# Nanobody substitutions against the Synaptotagmin-15B C2 domain

The target is the C2 domain of human Synaptotagmin-15B: CLGRLWFSVEYEQEAERLLVGLIKAQHLQAPSETCSPLVKLYLLPDERRFLQSKTKRKTSNPQFDEHFIFQVSSKTITQRVLKFSVYHVDRQRKHQLLGQVLFPLKNETLVGDCRRVI

The starting nanobody, numbered sequentially along its chain: QVQLQESGGGLVQAGDSLRLSCTTSGSTSRILVIGWFRQAPGEEREFGASISRFGITHYADSVKGRFTISRDNAKNTVYLQMNSLKAEDTAVYYCAATEGIEGRRISSYAYWGQGTQVTVSS

A model of the two together, with the target as the first chain:
């Protein structure tokens, strides 16, 4: 009984760009208050750099509709893992982790909607 | 080199519907977002609607609920279905394309069509 995250992924071979569409999440649960989620996106093994969505205020079912681009070589893309870290932003603006999704970028079809349990 | 060609404009009466088309050609593999903008006489060009390669759409508040943007990748065409047209919708409508992720801001768009006139009479 966990939240769900919808996203789309596409790798552009010529431009060497990983395109990520962060669509929405559903049924997010914060411990003690109305959820105000945001998502940080990492391209592992790099754990220092990330891209961040806007915070969606006071919703357990955020509609993000945001795009992200990572520049990544075609020689190394299949060694990378796309990580979504979903946070609740509390009233003190601290980020409380709600869940994570790991999406390995192996030679699978990278087109279309993806749904993962948080 | 990306080329954009609008079509489907014309003269209609208030309450009518009209569908605009934007056909893209050339080196389009890097295009991420296609948008429609409009410019009324004496006004600044303003955002109307946009659609990304993933099908994510955004609309200006003034057209939300009345306009629908869609795409047909096989035809390299983006459509703007305009319903319940009002006199205030009279404008030259421009199709534009960007390789970037920001689809709501005019400054994000590098490629522009010539425009098609839409006139809504009362």
């Amino acid at each position: 009984c966990l939240g769900r995250l919808w996203f789309s992924v596409e790798y552009e071979q010529e431009a060497e760009r990983l395109l990520v569409g962060l669509i929405k999440a559903q049924h997010l649960q914060a411990p003690s208050e109305t959820c105000s989620p945001l998502v940080k996106l990492y391209l592992l093994p790099d754990e220092r750099r990330f891209l961040q969505s806007k915070t969606k205020r006071k919703t357990s079912n955020p509609q993000f509709d945001e795009h992200f681009i990572f520049q990544v070589s075609s020689k190394t893309i299949t060694q990378r893992v796309l990580k979504f870290s979903v946070y609740h932003v509390d009233r003190q603006r601290k980020h409380q982790l709600l869940g994570q999704v790991l999406f390995p970028l192996k030679n699978e079809t990278l087109v279309g909607d993806c749904r993962r349990v948080i | 080199q990306v080329q954009l060609q609008e079509s489907g404009g014309g003269l209609v009466q208030a309450g009518d519907s009209l569908r605009l088309s934007c056909t893209t050609s050339g080196s389009t593999s890097r295009i991420l977002v296609i948008g429609w903008f409009r410019q009324a006489p004496g006004e600044e060009r303003e955002f109307g609607a946009s659609i990304s390669r993933f099908g994510i759409t955004h609309y200006a508040d003034s057209v939300k609920g009345r306009f629908t943007i869609s795409r047909d990748n096989a035809k390299n065409t983006v459509y703007l279905q305009m319903n319940s047209l009002k006199a205030e919708d009279t404008a030259v409508y421009y199709c534009a394309a960007t390789e970037g992720i920001e689809g709501r801001r005019i400054s994000s768009y590098a490629y522009w069509g010539q425009g098609t006139q839409v006139t809504v009479s009362s």

Nothing here is measured in an assay; every structure and every effect on binding is a model's prediction.

## Step 1: I56M

Binder I56, in CDR2, rests against target D65 and H67. Once I56M is introduced, the binder is predicted to hold the target far more loosely. The variant has no reliable pose, perhaps because flexible methionine cannot reproduce the fit of compact, branched isoleucine. The starting design remains the incumbent, the best so far.

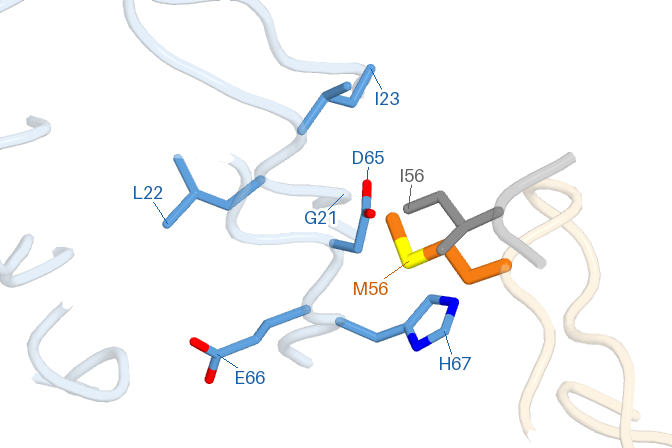
I56M, with the old side chain in gray, the new one in orange, and target residues including I23, D65 and H67 in blue. Here and below, any dashes link polar atoms that lie close in one sampled model; the description keeps to bonds found in a majority of the models.

## Step 2: S52D

Binder S52, in CDR2, lies against target H67 and hydrogen-bonds to it. Relative to the incumbent, S52D is predicted to strongly disfavor complex formation. No convincing binding geometry emerges. Aspartate is larger, charged and unable to donate a side-chain hydrogen bond, any of which could spoil the pairing. S52 stays.

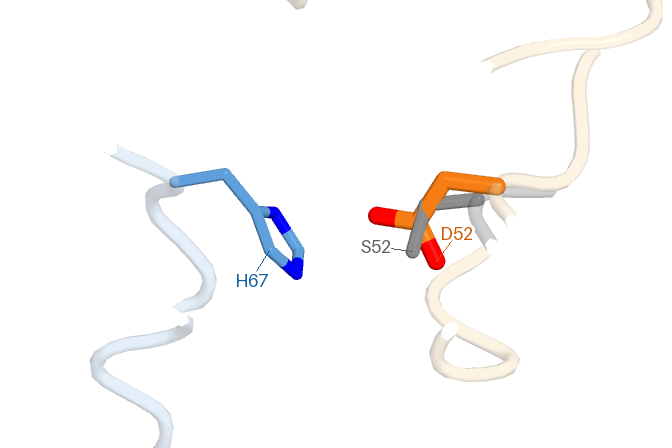
S52D beside target H67.

## Step 3: S29T

Binder S29, in CDR1, only grazes target E12 and E14. With S29T, modelled binding stays about where it was. Threonine still brushes target E12, which suggests a peripheral site where an extra methyl matters little. The substitution is not carried forward.

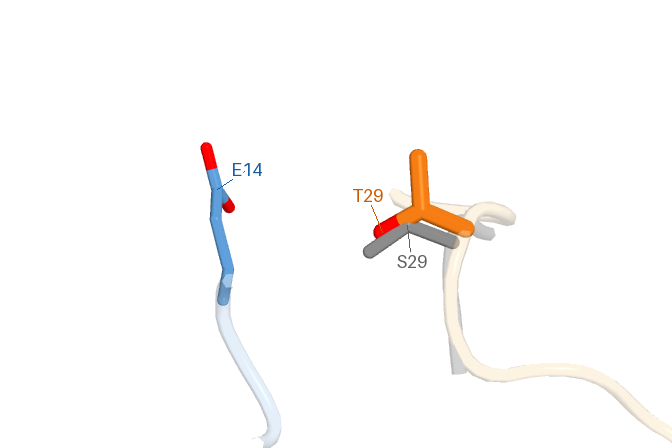
S29T with target E14.

## Step 4: S52F

Phenylalanine replaces the CDR2 serine that touches and hydrogen-bonds to target H67. S52F is expected to make a far poorer binder than the incumbent. The model cannot place it with confidence. The hydroxyl is gone, and the large ring may also crowd the target histidine. The incumbent is unchanged.

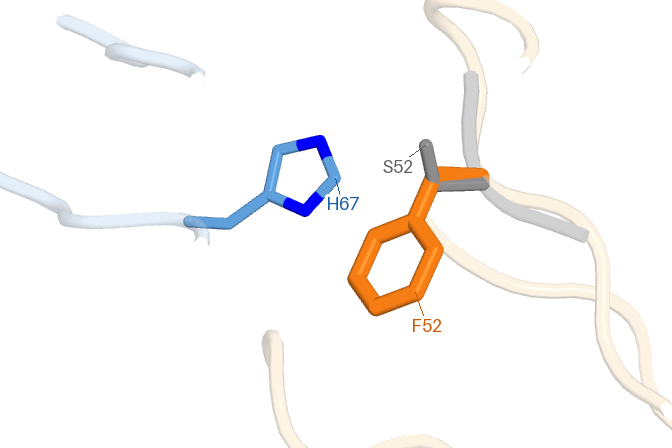
S52F next to target H67.

## Step 5: L32Y

Binder L32, in CDR1, makes only glancing contact with target L19 and I69. For variant L32Y, computed affinity decreases relative to the incumbent. Its pose is uncertain, so contacts offer no explanation. Tyrosine brings both a ring and a hydroxyl, and one possible cost is placing that polar tip near nonpolar target side chains. The substitution is dropped.

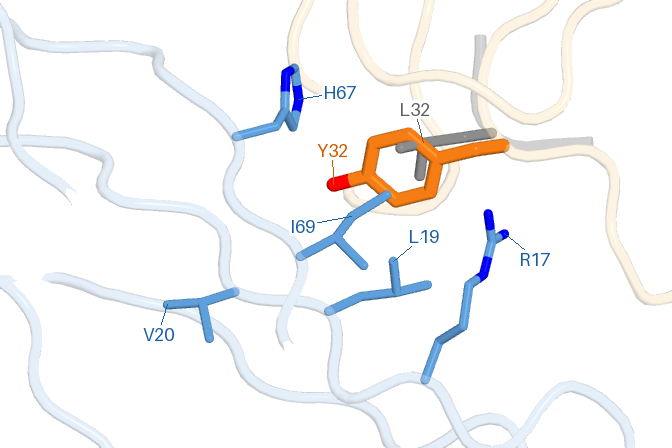
L32Y among target R17, L19, V20, H67 and I69.

## Step 6: S52A

Alanine removes just the hydroxyl through which binder S52 bonds to target H67. Where S52A is made, predicted affinity falls sharply. No dependable pose remains. Since a smaller residue fares as badly as the larger ones, crowding alone is an unlikely explanation, and serine's hydrogen bond appears to matter. Serine is kept.

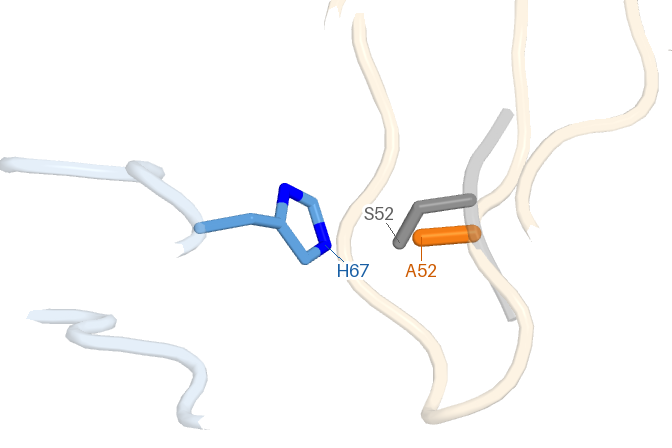
S52A alongside target H67.

## Step 7: R53H

Binder R53, in CDR2, forms salt bridges with target E10 and E12 and leans on L19. Once R53H is in place, the modelled binder grips the target much more weakly. Its placement is unresolved. Histidine is shorter and mostly neutral, so it probably lacks the reach and charge to engage the glutamates. R53 stays.

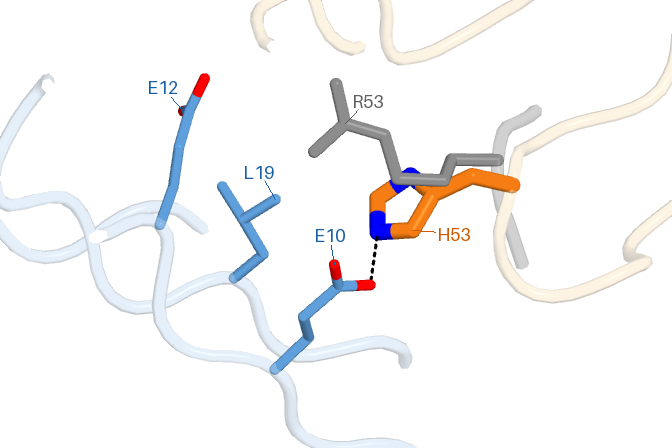
R53H with target E10, E12 and L19.

## Step 8: I106P

Binder I106, in CDR3, has no persistent contact with the target. Relative to the incumbent, I106P is predicted to favor complex formation. Proline makes no lasting contact either, so direct interactions do not explain the gain. Its ring restricts the backbone and may steady a useful loop shape. The I106P variant becomes the incumbent.

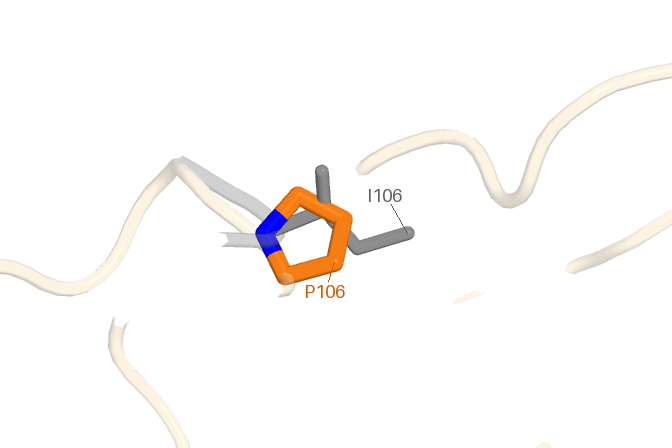
I106P, with no target residue close enough to draw.

## Step 9: R53E

Glutamate reverses the charge of binder R53, which in the incumbent still pairs with target E10 and E12. With R53E, computed binding gets much worse. No trustworthy pose is found. Repulsion from the target's acids is plausible, and together with R53H this points to a need for positive charge here. Arginine is retained.

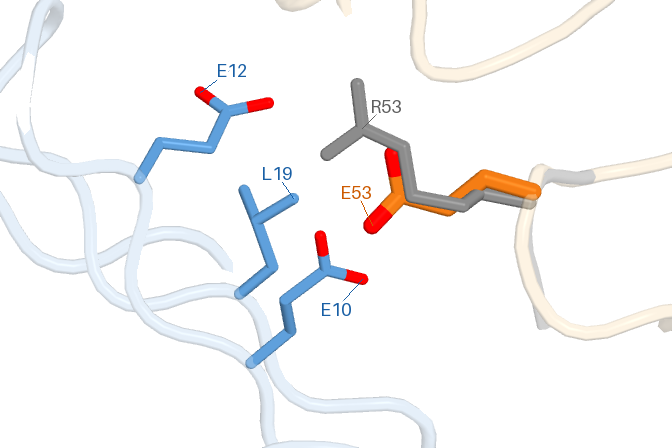
R53E laid onto the earlier design's pose, with target E10, E12 and L19.

## Step 10: R104Y

Binder R104, in CDR3, does not consistently touch the target. The prediction for R104Y is a poorer binder than the incumbent. Tyrosine also finds no regular partner, leaving the loss unexplained by contacts. Altered loop preferences or weaker long-range attraction to acidic target residues could contribute. R104 stays.

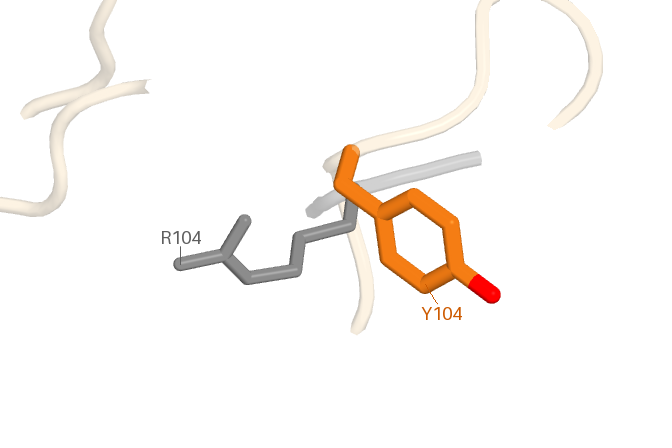
R104Y, with no target residue within drawing range.

## Step 11: F54I

Binder F54, in CDR2, lies across the target's strands, touching S8, V9, E10, L19, V20, G21 and H67. Variant F54I has greatly decreased predicted affinity relative to the incumbent. Isoleucine keeps only target H67. Binder L32 now presses on target L19, and binder R53 on target E12, but these gains apparently cannot replace the coverage of a flat ring. F54 stays.

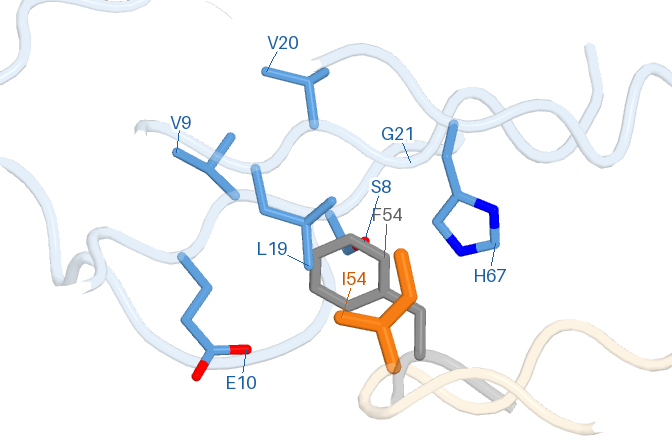
F54I over target S8, V9, E10, L19, V20, G21 and H67.

## Step 12: G103P

Binder G103, in CDR3, lacks any sustained target contact. Where G103P is made, the binder's computed affinity climbs. Proline gains no stable contact, so the cause is probably indirect. Exchanging the most flexible residue for the most constrained may lower the cost of ordering the loop. The incumbent is now G103P+I106P.

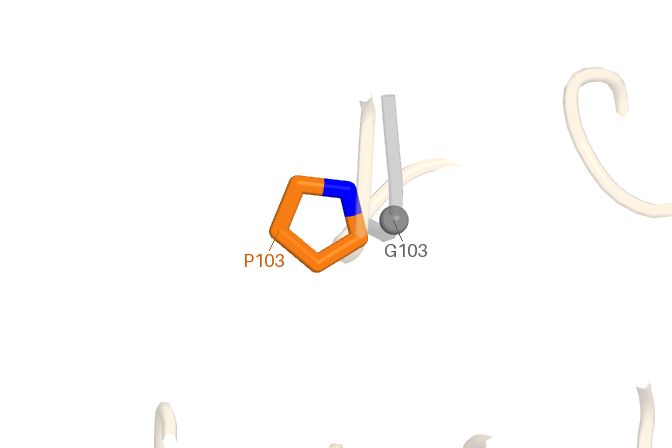
G103P, with no target residue near enough to show.

## Step 13: F54Y

Tyrosine adds a hydroxyl to binder F54, whose ring covers target S8 to E10, L19 to G21, and H67. Once F54Y is introduced, the binder is expected to bind far more loosely. The model settles on no credible pose. As the hydroxyl is the only difference, the site may lack room for it or a partner to offset its burial. Phenylalanine is kept.

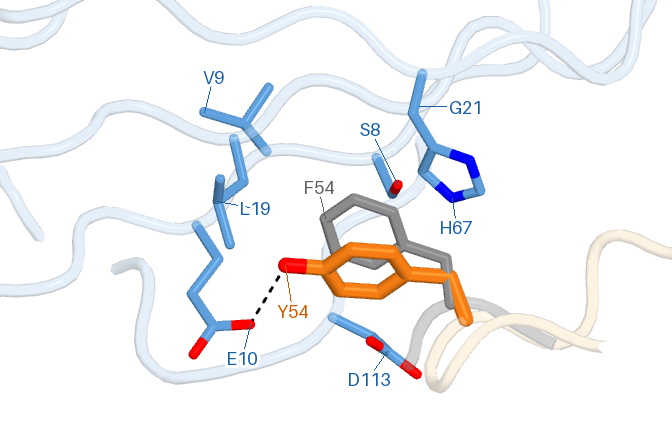
F54Y with target residues including S8, E10, L19, H67 and D113.

## Step 14: E99I

Binder E99, in CDR3, is linked to target R17 by a backbone hydrogen bond. Relative to the incumbent, E99I heavily disfavors complex formation in the model. The bound geometry becomes uncertain, and a backbone bond does not by itself explain such sensitivity. Branched isoleucine might distort the loop, or the lost negative charge might matter near the target arginine. E99 stays.

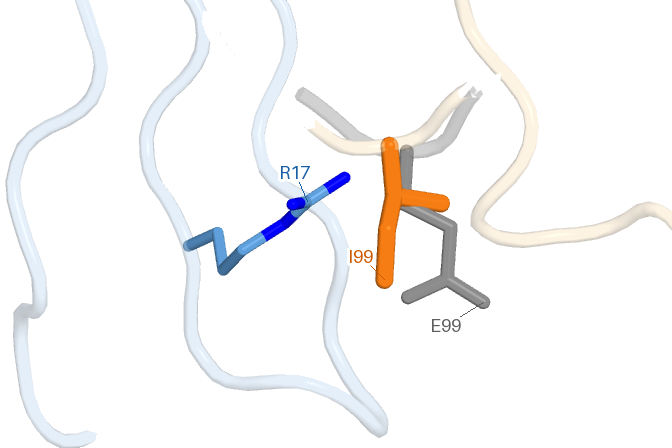
E99I laid onto the earlier design's pose, beside target R17.

## Step 15: I56W

Tryptophan replaces the CDR2 isoleucine that sits against target D65 and H67. By prediction, I56W gives a much poorer binder than the incumbent. It cannot be reliably positioned. With methionine also disfavored, this site seems to depend on isoleucine's shape more than on hydrophobicity alone. The incumbent stands.

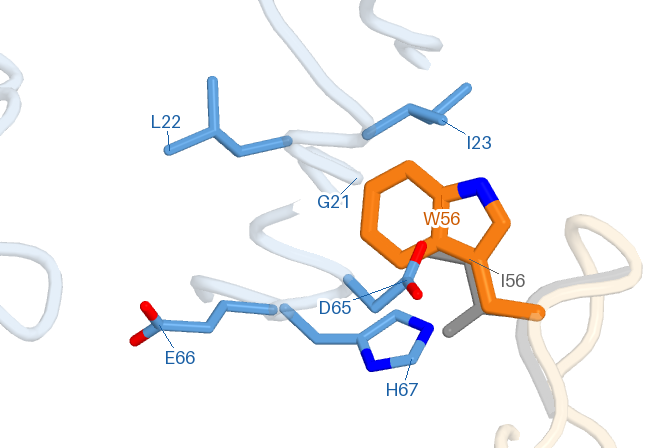
I56W laid onto the earlier design's pose, with target residues including G21, I23, D65 and H67.

## Step 16: F54H

Histidine puts a smaller, polar ring where binder F54 spans target S8 to E10, L19 to G21, and H67. For variant F54H, modelled affinity is far below the incumbent's. Histidine hydrogen-bonds to target E10 but lies against only E10 and L19, and binder S52 loses its packing against target H67. The new bond seems a poor trade for broad nonpolar contact. F54 is retained.

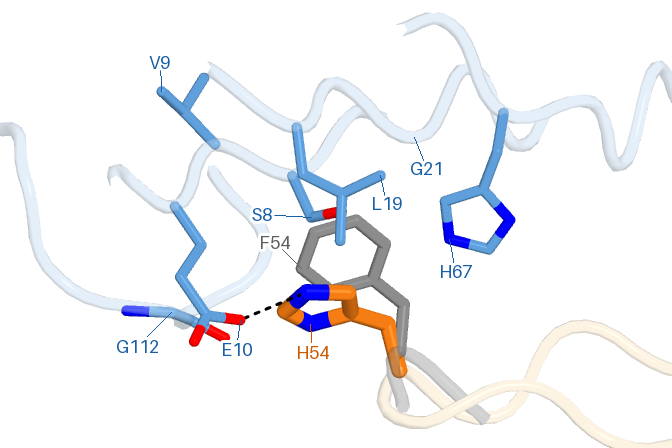
F54H with target residues including S8, E10, L19, G21 and H67.

## Step 17: F54L

Leucine offers a nonpolar side chain without a ring in place of binder F54, which reaches from target S8, V9 and E10 across L19, V20 and G21 to H67. With F54L, predicted binding gets worse. Leucine retains target S8, L19 and V20, while binder S29 gains a hydrogen bond to target E14 and binder L32 meets target I69. The loss is milder than for the other replacements here, perhaps because leucine partly fills the site without adding polarity. The substitution is dropped.

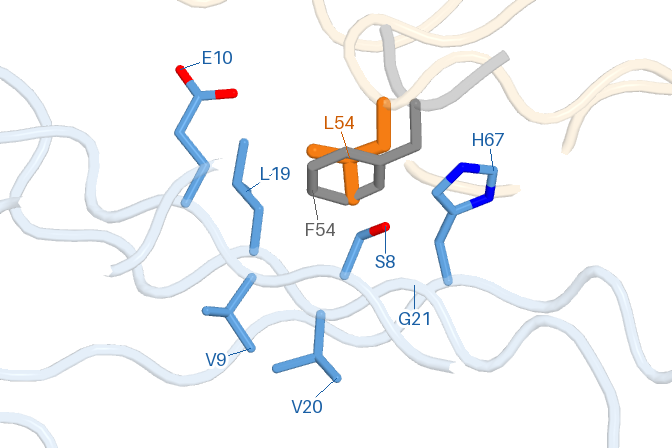
F54L over target S8, V9, E10, L19, V20, G21 and H67.

## Step 18: L32F

In the incumbent, binder L32 of CDR1 just skims target L19, H67 and I69. Where L32F is made, predicted affinity climbs steeply. The ring settles against target L19 and H67. Elsewhere, binder I56 gains contact with target I23, and binder I101 with target F68. Phenylalanine probably fills space that leucine leaves open and seats the neighboring loops more closely.

The contrast with L32Y suggests that the hydroxyl is the liability, although that variant lacks both prolines and so is not a clean comparison. L32F joins the incumbent.

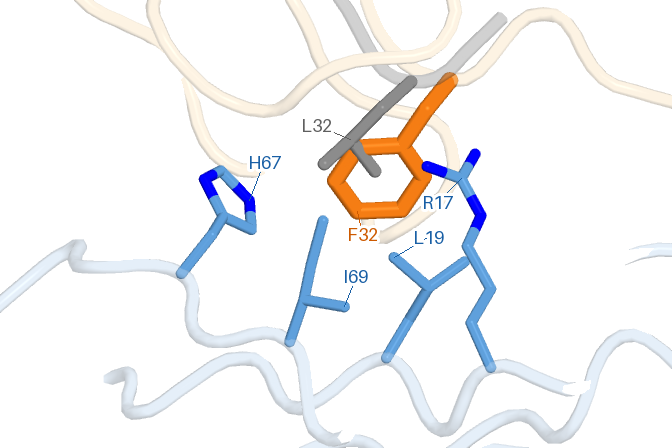
L32F among target R17, L19, H67 and I69.

## Final design: L32F+G103P+I106P

The best design overall has a confidently modelled interface and is predicted to bind far better than the start.

Its sequence: QVQLQESGGGLVQAGDSLRLSCTTSGSTSRIFVIGWFRQAPGEEREFGASISRFGITHYADSVKGRFTISRDNAKNTVYLQMNSLKAEDTAVYYCAATEGIEPRRPSSYAYWGQGTQVTVSS

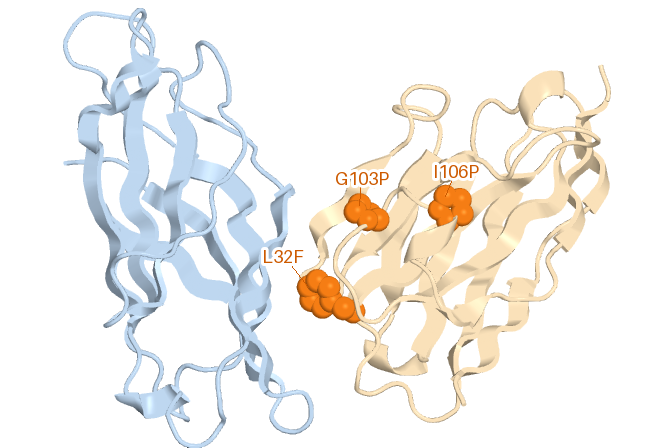
The whole final complex, with the target in pale blue, the binder in pale orange, and side chains that differ from the start as orange spheres.

## What this target wants from a binder

The predictions favor closely fitted nonpolar side chains on the strand surface around target L19 and H67. Phenylalanine is preferred at binder position 54, where it covers the broadest patch, and at position 32, where it turns a glancing touch into packing. Binder I56 extends the coverage to target G21, I23 and D65. Binder I101, which is never varied, lies on target H67, F68 and I69.

Specific polar contacts surround this core. The model favors serine's small hydroxyl at binder position 52 for target H67, arginine's long, positive side chain at 53 for target E10 and E12, and glutamate at 99, with its backbone bond to target R17. Binder H58 also hydrogen-bonds to the backbone of target D65 in the final complex, though its contribution is untested. Away from direct contact, prolines are favored at CDR3 positions 103 and 106, possibly because they stiffen the loop.

On the binder, the predictions argue against tyrosine at 32 or 54, aliphatic or polar replacements for F54, longer or bulkier residues at 56, and giving up the hydroxyl of S52 or the charged side chains of R53, E99 and R104. Little contact does not guarantee that a position is free to change: S29T is neutral in the model, whereas R104Y carries a predicted cost.